# An antibody Fv against a Mesorhizobium BON domain-containing protein

The surface this antibody covers is almost entirely helical, with aromatic and aliphatic side chains set among charged ones, mostly basic. It belongs to a BON domain-containing protein from an unclassified Mesorhizobium, and the sequence may represent just one domain.

Target: MIFSEKPHESVTALEIPQQFESYVAAALMRVQVLFPALKFQQCDNGVTIHGVAIAEEGNLRKALLHAVYREKIYAETLSMRRDLVSTVTAR

Starting Fv: VH: EVQLVESGGGVVQPGGSLRLSCVASGFTISNVIINWVRQAPGKGLEWVAFVHTSLDFEYYAESVRGRFTISRDDSKNTVFLQMDSLRPEDTAIYYCAKEPNIDDPEIGGGYFEHWGQGTLVTVSS VL: QSALTQPASVSGSPGQSITISCTGTSSDVENLRFVSWYRQHPGEAPKAIIFDVSKRPSGISNRFSGSKFGNTASLTISGLQAEDEADYYCAADANAFTWLFGGGTKVTVL

The predicted pose of the binder on its target:
């Protein structure tokens, strides 16, 4: 059996800028909670999504980018938090 | 100085509508997250909704979804909460609250940095 | 019912330290992110006193400190003073889209 890479139904490909690539997997876990019936697949240039209606594509992209923003901020503040504690405790 | 001023609260019957305003000063609303948080008399805080202004993305608590809508007017530096099909359980002081600017190099997002004074909404017959 | 559990009240004498707990009640508690704390005096808006678990906004006394262990965040107020008498709320981002508040803790200074 040979699987085509081309979508057969309402499938959306959402581009995510490369600088956010490391946050996408965690962001998808958050977005999956909001859209339990959708299927998400991370790819090199972003995310492919199966089962989304065309009218929902714009809102879905915004939700994903918001989740990516939250993951980025969390990761950045975690690193800064570690650095601050290390400085104080290492006296 | 950052300030948020809510207005538009009042008394309305069940099924009625109100539009709340949140006027911002000391920052532009173009690159922030603005939340609505409410507090029923004698009760705790309840998150209602936010708008992520740079993405134009809104999300609502389940208890208000489909009845409340956020909109904004960037030229007036104002965020609105349109409240339709109001119920007695929507009675509360409504606050708007700002998270840190999305591109703030010192703090980042992730808390309600500034709060307005609140506006009272009473839904009763 | 709140997804974040706080004690209804905590009291202490001036000069003492008190701690307010904030415990998640679901399997997603280990993912509590952006834990923050708010003080509310009667008739006033809430004011942020702790963010990102343990950081203080500018202008907040170092008598306020925060920590998190497992599924419980804690706010500690040292050197308790009369003006610390207020309601205190924890908040967290559990799924990137919604905020959860604790039920609030009334602090009484004896």
């Amino acid at each position: 059996m040979i699987f085509s890479e081309k979508p057969h139904e309402s499938v959306t490909a959402l581009e995510i800028p490369q600088q956010f690539e490391s946050y996408v997997a965690a962001a998808l876990m958050r977005v999956q909670v909001l859209f339990p019936a959708l299927k998400f697949q991370q790819c090199d240039n972003g995310v492919t999504i199966h089962g989304v209606a065309i009218a929902e594509e714009g809102n879905l992209r915004k939700a994903l980018l918001h989740a990516v923003y939250r993951e980025k901020i969390y990761a950045e503040t975690l690193s800064m938090r570690r650095d601050l504690v290390s400085t104080v405790t290492a006296r | 100085e950052v300030q948020l001023v809510e207005s538009g609260g009042g008394v309305v019957q069940p099924g009625g509508s109100l539009r709340l305003s949140c006027v911002a000063s000391g920052f532009t609303i173009s690159n922030v997250i603005i939340n609505w948080v409410r507090q029923a008399p004698g009760k705790g805080l309840e998150w209602v909704a936010f708008v992520h202004t740079s993405l134009d993305f809104e999300y609502y608590a389940e208890s208000v979804r489909g009845r409340f809508t956020i909109s904004r007017d960037d030229s007036k530096n104002t965020v609105f909460l349109q409240m339709d099909s109001l119920r007695p359980e929507d009675t509360a002081i409504y606050y708007c609250a700002k998270e840190p600017n999305i591109d703030d190099p010192e703090i980042g997002g992730g808390y309600f940095e500034h709060w307005g004074q609140g506006t009272l909404v009473t839904v009763s017959s | 019912q709140s997804a974040l559990t706080q004690p209804a009240s905590v009291s202490g004498s001036p000069g003492q330290s008190i701690t307010i707990s904030c415990t998640g009640t679901s399997s997603d508690v280990e993912n509590l992110r952006f834990v923050s704390w708010y003080r509310q005096h009667p008739g006033e808006a809430p004011k942020a006193i702790i963010f990102d678990v343990s950081k203080r906004p500018s202008g907040i006394s170092n008598r306020f400190s925060g920590s998190k262990f497992g599924n419980t965040a804690s706010l500690t107020i040292s050197g308790l003073q009369a003006e610390d008498e207020a309601d205190y709320y924890c908040a967290a981002d559990a799924n990137a889209f919604t905020w959860l508040f604790g039920g609030g803790t009334k602090v009484t200074v004896l």

Every structure and binding effect described here, however believable, is computed rather than measured. Binder residues are marked HC (heavy chain) or LC (light chain), and unmarked residues are the target's. Numbering is sequential along each chain and follows no antibody scheme.

At the start, CDR-H2 lies against Lys62, His66 and Tyr69, while CDR-H3 reaches Tyr69 and Arg70. The light chain spans Arg30 to Leu34 and His66 to Arg81.

## CDR-H3 and the Tyr69–Ile73 stretch

HC Glu99→Tyr/HC Gly110→Asp ranks far lower than the starting design. HC Glu99 forms a salt bridge with Arg70, which HC Gly110 only grazes. The variant yields no reliable pose, so its contacts are unknown. Tyrosine cannot supply the lost charge, and the new aspartate evidently does not rescue the pair.

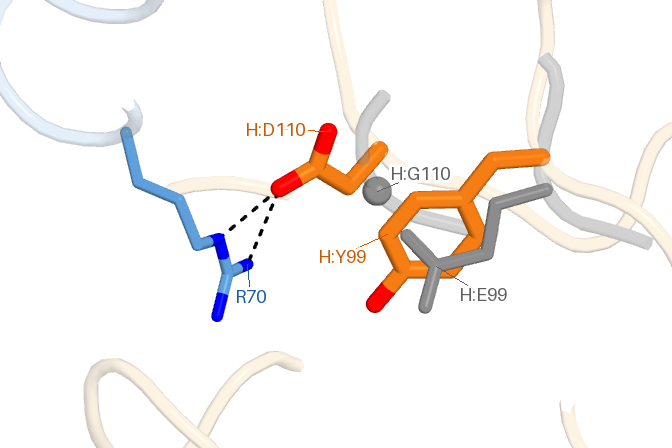
HC Glu99→Tyr and HC Gly110→Asp beside Arg70, with old side chains in gray, new ones in orange and target residues in blue. Each close-up shows one of several predicted models, with close polar atoms joined by dashes; the discussion ignores those that don't recur across predictions.

HC Gly110→Leu/LC Trp99→Asp outperforms the start in silico and becomes the best design so far. Both original residues make only glancing contact with Arg70. HC Leu110 now packs against Tyr69, Arg70 and Ile73, and LC Asp99 forms a salt bridge with Arg70. Added nonpolar surface and a complementary charge are both plausible contributors. Elsewhere, HC Ile107 reaches Ile73 and LC Asp93 pairs with Arg30, though HC His52 loses its hydrogen bond to His66.

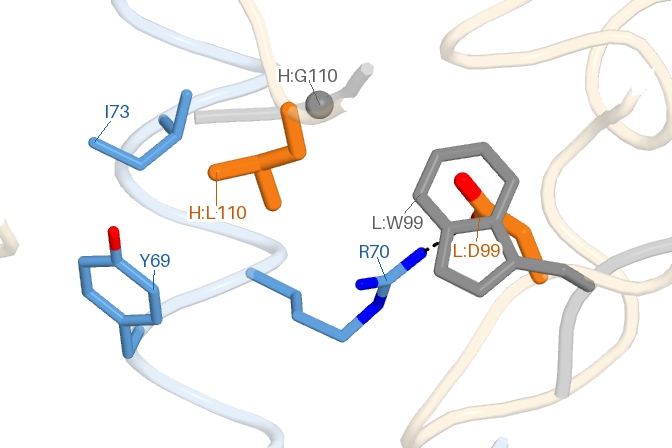
HC Gly110→Leu and LC Trp99→Asp with Tyr69, Arg70 and Ile73.

HC Ser54→Gly/HC Leu110→Pro gives a predicted loss against this new best and is dropped. HC position 54 has no stable target contact in either form. HC Pro110 retains Arg70 but gives up Tyr69 and Ile73, probably because its ring reaches less far than leucine. A new salt bridge between HC Asp56 and Lys62 is not enough to compensate.

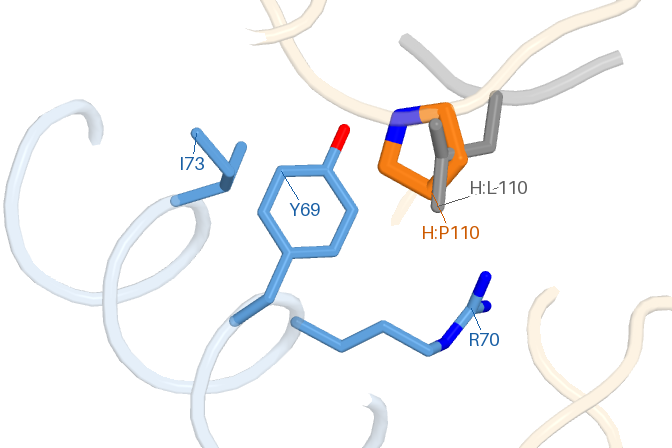
HC Leu110→Pro with Tyr69, Arg70 and Ile73.

HC Ile102→Pro/HC Ile107→Phe ranks higher, and both substitutions join the earlier pair in the best design so far. HC Pro102 keeps the isoleucine's contact with Tyr69 and adds Ile73, while HC Phe107 meets Ile73 as its predecessor does. Proline may steady the loop and phenylalanine may cover Ile73 more fully, but their effects cannot be separated. HC His52 regains its hydrogen bond to His66 and its packing on Tyr69, HC Asp56 forms a salt bridge with Lys62, and HC Leu110 loses Arg70.

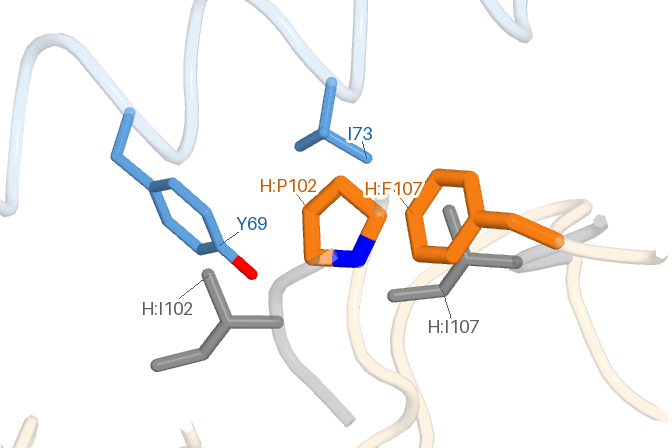
HC Ile102→Pro and HC Ile107→Phe with Tyr69 and Ile73.

## CDR-H2 and the light-chain charges

HC Phe57→Trp/HC Leu110→Met underperforms heavily in silico, leaving the best design so far unchanged. HC Trp57 preserves the phenylalanine's packing on Lys62, Ala63 and His66 and adds a hydrogen bond to Asn59. HC Met110 holds Ile73 but not Tyr69, and the salt bridge from HC Asp56 to Lys62 disappears. The larger ring may disturb its neighbor, or flexible methionine may fit less snugly than leucine.

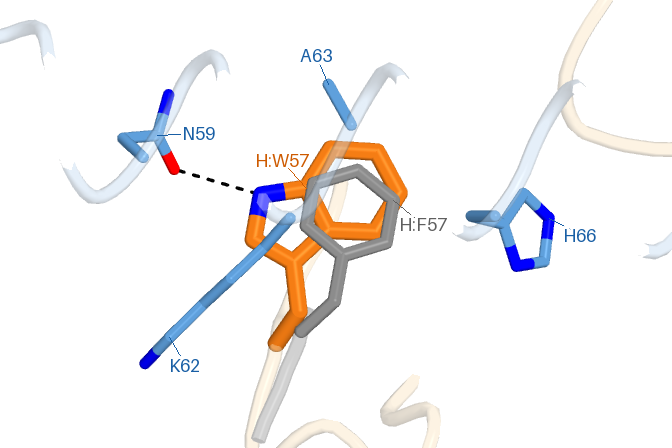
HC Phe57→Trp with Asn59, Lys62, Ala63 and His66.

A large predicted loss follows LC Thr98→Val/LC Asp99→Val, which is set aside. LC Thr98 brushes Arg70 and LC Asp99 forms a salt bridge with it, whereas neither valine makes a lasting target contact. HC Glu99 pairs with Arg70 instead, but HC Pro102 leaves Tyr69 and Ile73, and HC Ile33 leaves Tyr69. The light-chain aspartate may therefore help position the wider interface as well as offset a charge.

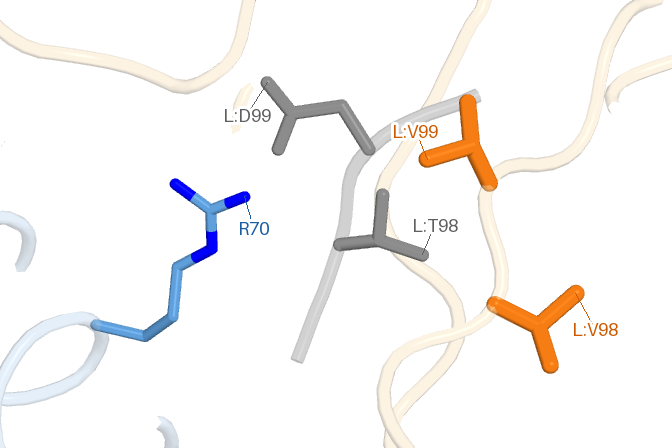
LC Thr98→Val and LC Asp99→Val near Arg70.

With LC Glu30→Ala/LC Asp93→Glu, the ranking is essentially level, and the variant is not adopted. LC position 30 has no consistent target contact before or after. LC Glu93 keeps the aspartate's salt bridges to Arg30 and Arg70, suggesting that these flexible arginines accept either length of acid. LC Phe97 loses Ala67 and its backbone hydrogen bond to His66, while HC Leu110 regains Arg70.

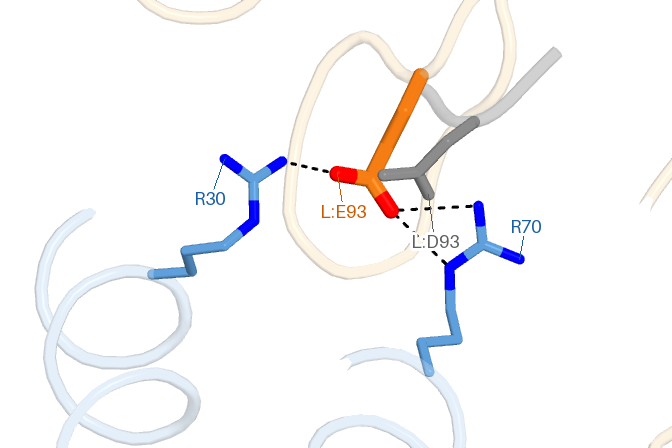
LC Asp93→Glu with Arg30 and Arg70.

HC Leu110→Ala/LC Arg33→Met ranks much lower and is discarded. No dependable pose emerges, so only the old contacts offer clues. Alanine is probably too short to replace HC Leu110 against Tyr69 and Ile73. LC Arg33, despite the like charge of nearby Arg30, packs on that residue and Tyr74 and forms a salt bridge with Glu71. Methionine would relieve the repulsion but forfeit the bridge.

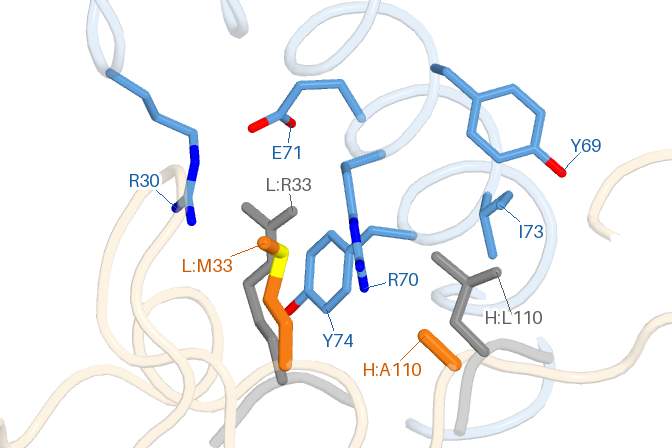
HC Leu110→Ala and LC Arg33→Met with Arg30, Tyr69, Arg70, Glu71, Ile73 and Tyr74.

## Around His66 and Arg81

For HC His52→Phe/HC Leu110→Pro, the predicted loss is large, and neither substitution is kept. HC His52 hydrogen-bonds to His66 and packs on both His66 and Tyr69. Phenylalanine, lacking ring nitrogens, retains only the packing on His66. HC Pro110 touches Arg70 in place of Tyr69 and Ile73, and HC Ile33 also leaves Tyr69. This broad retreat from the tyrosine is a plausible cause.

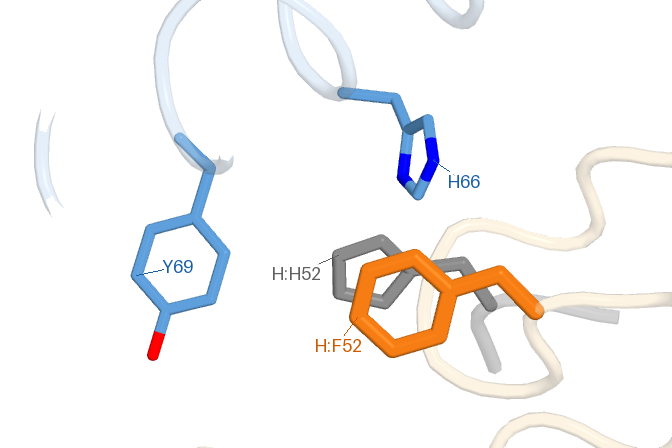
HC His52→Phe with His66 and Tyr69.

HC Gly108→Tyr/LC Phe97→Val falls far lower in the ranking and is not carried forward. HC Gly108 skims Thr77, and the tyrosine reaches Met80. LC Phe97 lies among Leu34, Phe35, Ala63, His66 and Ala67, with a backbone hydrogen bond to His66. Valine loses that bond along with Phe35 and Ala67, so it appears too small for this largely nonpolar patch. HC Pro102 also loses Ile73 and HC Leu110 trades Tyr69 for Arg70, so the tyrosine may be unsettling CDR-H3 too.

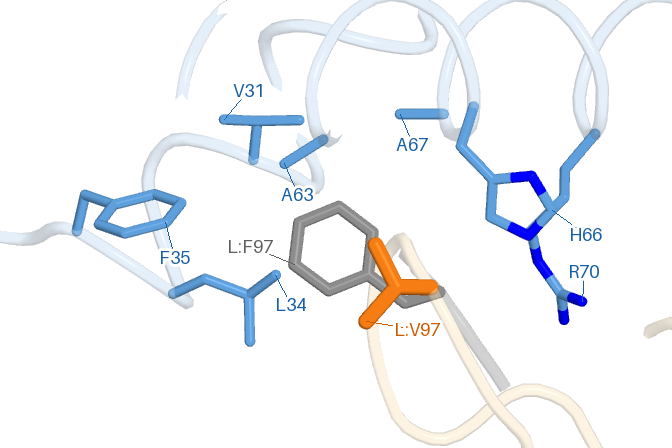
LC Phe97→Val with Val31, Leu34, Phe35, Ala63, His66, Ala67 and Arg70.

HC Pro100→Arg/LC Asp52→Ser underperforms by a wide margin in silico and is dropped. Its pose is too uncertain to read. In the best design so far, HC Pro100 just touches Tyr69, and LC Asp52 packs against Arg81 and forms a salt bridge with it. Serine removes that charge pairing, while arginine adds positive charge near a basic surface and may alter the loop's shape.

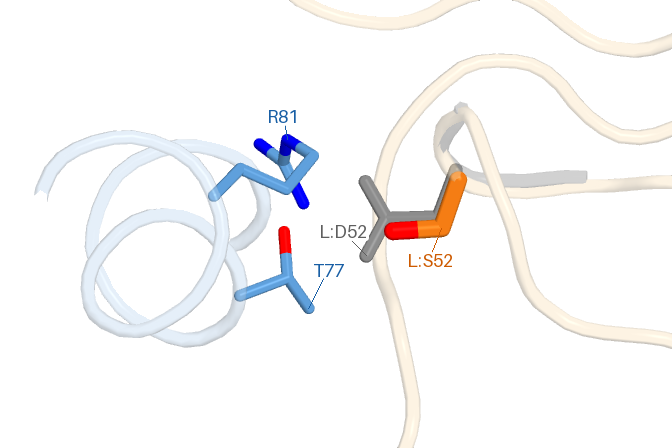
LC Asp52→Ser with Thr77 and Arg81, the variant being overlaid on the earlier design's pose.

HC Phe50→Asp/HC Leu110→His brings a steep predicted loss, so the best design so far stands. HC Asp50 hydrogen-bonds to His66, where the phenylalanine packs. HC His110 hydrogen-bonds to Arg70 and lies against it, abandoning Tyr69 and Ile73. HC His52 also loses His66, although HC Glu58 gains a salt bridge with Lys62. The new polar contacts seem a poor exchange for nonpolar packing, perhaps because polar groups are costly to strip of water.

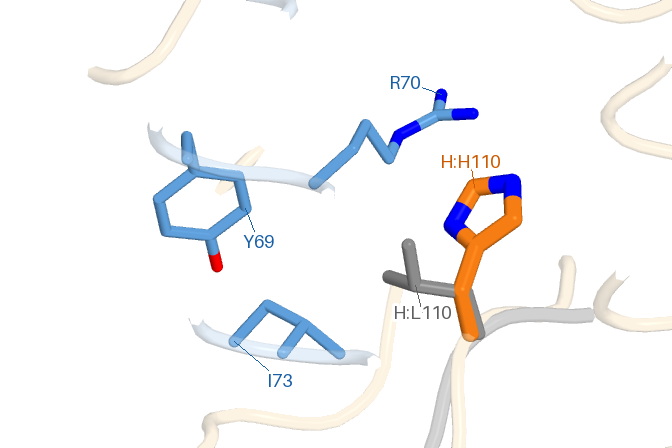
HC Leu110→His with Tyr69, Arg70 and Ile73.

## The heavy-chain loops and CDR-L1

HC Phe57→Met/HC Gly109→His ranks well below the best design so far and is not retained. Without a trustworthy pose, any explanation is tentative. Methionine removes the flat ring that HC Phe57 sets against Lys62, Ala63 and His66. HC Gly109 makes faint contact with Ile73 and Thr77, and there may be no room there for histidine.

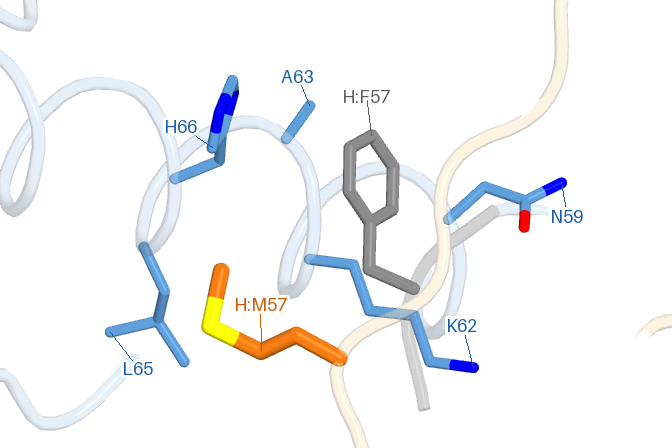
HC Phe57→Met with Asn59, Lys62, Ala63, Leu65 and His66.

HC Leu110→Phe/LC Asn31→Tyr strongly underperforms in silico and is left behind. HC Phe110 keeps Ile73 but exchanges Tyr69 for Arg70, and HC Ile33 loses Tyr69 as well. LC Asn31 has no steady partner on the target, and its replacement only grazes Arg30, which gains a backbone hydrogen bond with LC Glu30. Hydrophobicity alone may not suffice at HC position 110, where shape also seems to matter.

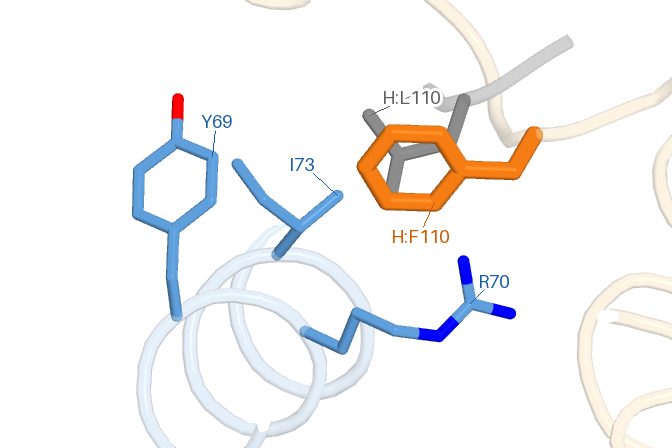
HC Leu110→Phe with Tyr69, Arg70 and Ile73.

A large predicted loss also rules out HC Pro102→Ile/HC Leu110→Pro. The restored HC Ile102 touches Tyr69 but not Ile73, and HC Pro110 again contacts Arg70 instead of either. HC Ile33 leaves Tyr69, and HC His52 loses its bond and packing with His66. Weaker coverage of Tyr69 and Ile73 may thus loosen neighboring loops too.

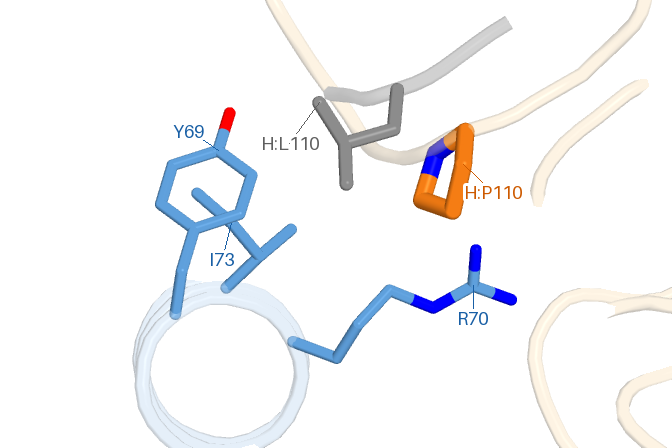
HC Leu110→Pro with Tyr69, Arg70 and Ile73.

HC Phe107→Tyr/LC Arg33→Phe ranks far lower and is not adopted. No credible pose is available to explain why. Tyrosine adds a hydroxyl to the ring that packs on Ile73, and phenylalanine cannot reproduce the salt bridge from LC Arg33 to Glu71. Both uncharged replacements of LC Arg33 come with an uncertain pose, which points toward that bridge, though each has a companion substitution.

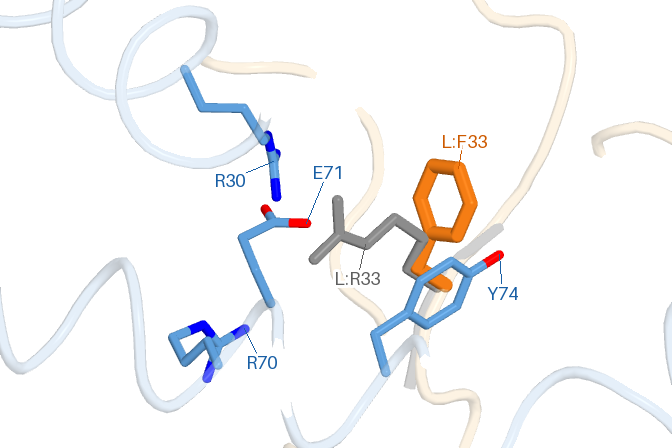
LC Arg33→Phe with Arg30, Arg70, Glu71 and Tyr74, the variant being overlaid on the earlier design's pose.

## What the predictions favor on this surface

The best design overall carries HC Ile102→Pro/HC Ile107→Phe/HC Gly110→Leu/LC Trp99→Asp. It outperforms the start in silico, and its interface is predicted with moderate confidence.

Final Fv: VH: EVQLVESGGGVVQPGGSLRLSCVASGFTISNVIINWVRQAPGKGLEWVAFVHTSLDFEYYAESVRGRFTISRDDSKNTVFLQMDSLRPEDTAIYYCAKEPNPDDPEFGGLYFEHWGQGTLVTVSS VL: QSALTQPASVSGSPGQSITISCTGTSSDVENLRFVSWYRQHPGEAPKAIIFDVSKRPSGISNRFSGSKFGNTASLTISGLQAEDEADYYCAADANAFTDLFGGGTKVTVL

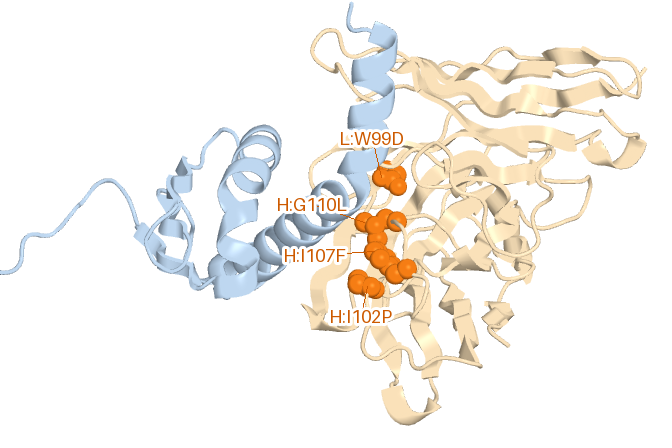
The whole final complex, with the target in pale blue, the binder in pale orange and side chains that differ from the start as orange spheres.

Because substitutions come in pairs, preferences at single positions are inferences. The predictions favor nonpolar coverage of Tyr69 and Ile73 by HC Pro102 and HC Leu110, with HC Phe107 also on Ile73 and HC Ile33 on Tyr69. Around His66 they favor the rings of HC Phe50 and HC Phe57, the hydrogen-bonding HC His52, and LC Phe97 reaching toward Leu34 and Phe35.

They also favor matched charges: LC Asp99 for Arg70, either aspartate or glutamate at LC position 93 for Arg30 and Arg70, LC Asp52 for Arg81, HC Asp56 for Lys62, and LC Arg33 for Glu71.

The changes to avoid, on this computed evidence, are neutralizing LC positions 33, 52 or 99, shrinking LC Phe97, and trading nonpolar packing for an extra hydrogen bond. Bulky residues at HC positions 108 and 109 are also suspect. Above all, the predictions favor keeping HC Leu110, since every variant that replaces it ranks lower and each one with a readable pose loses that position's contact with Tyr69.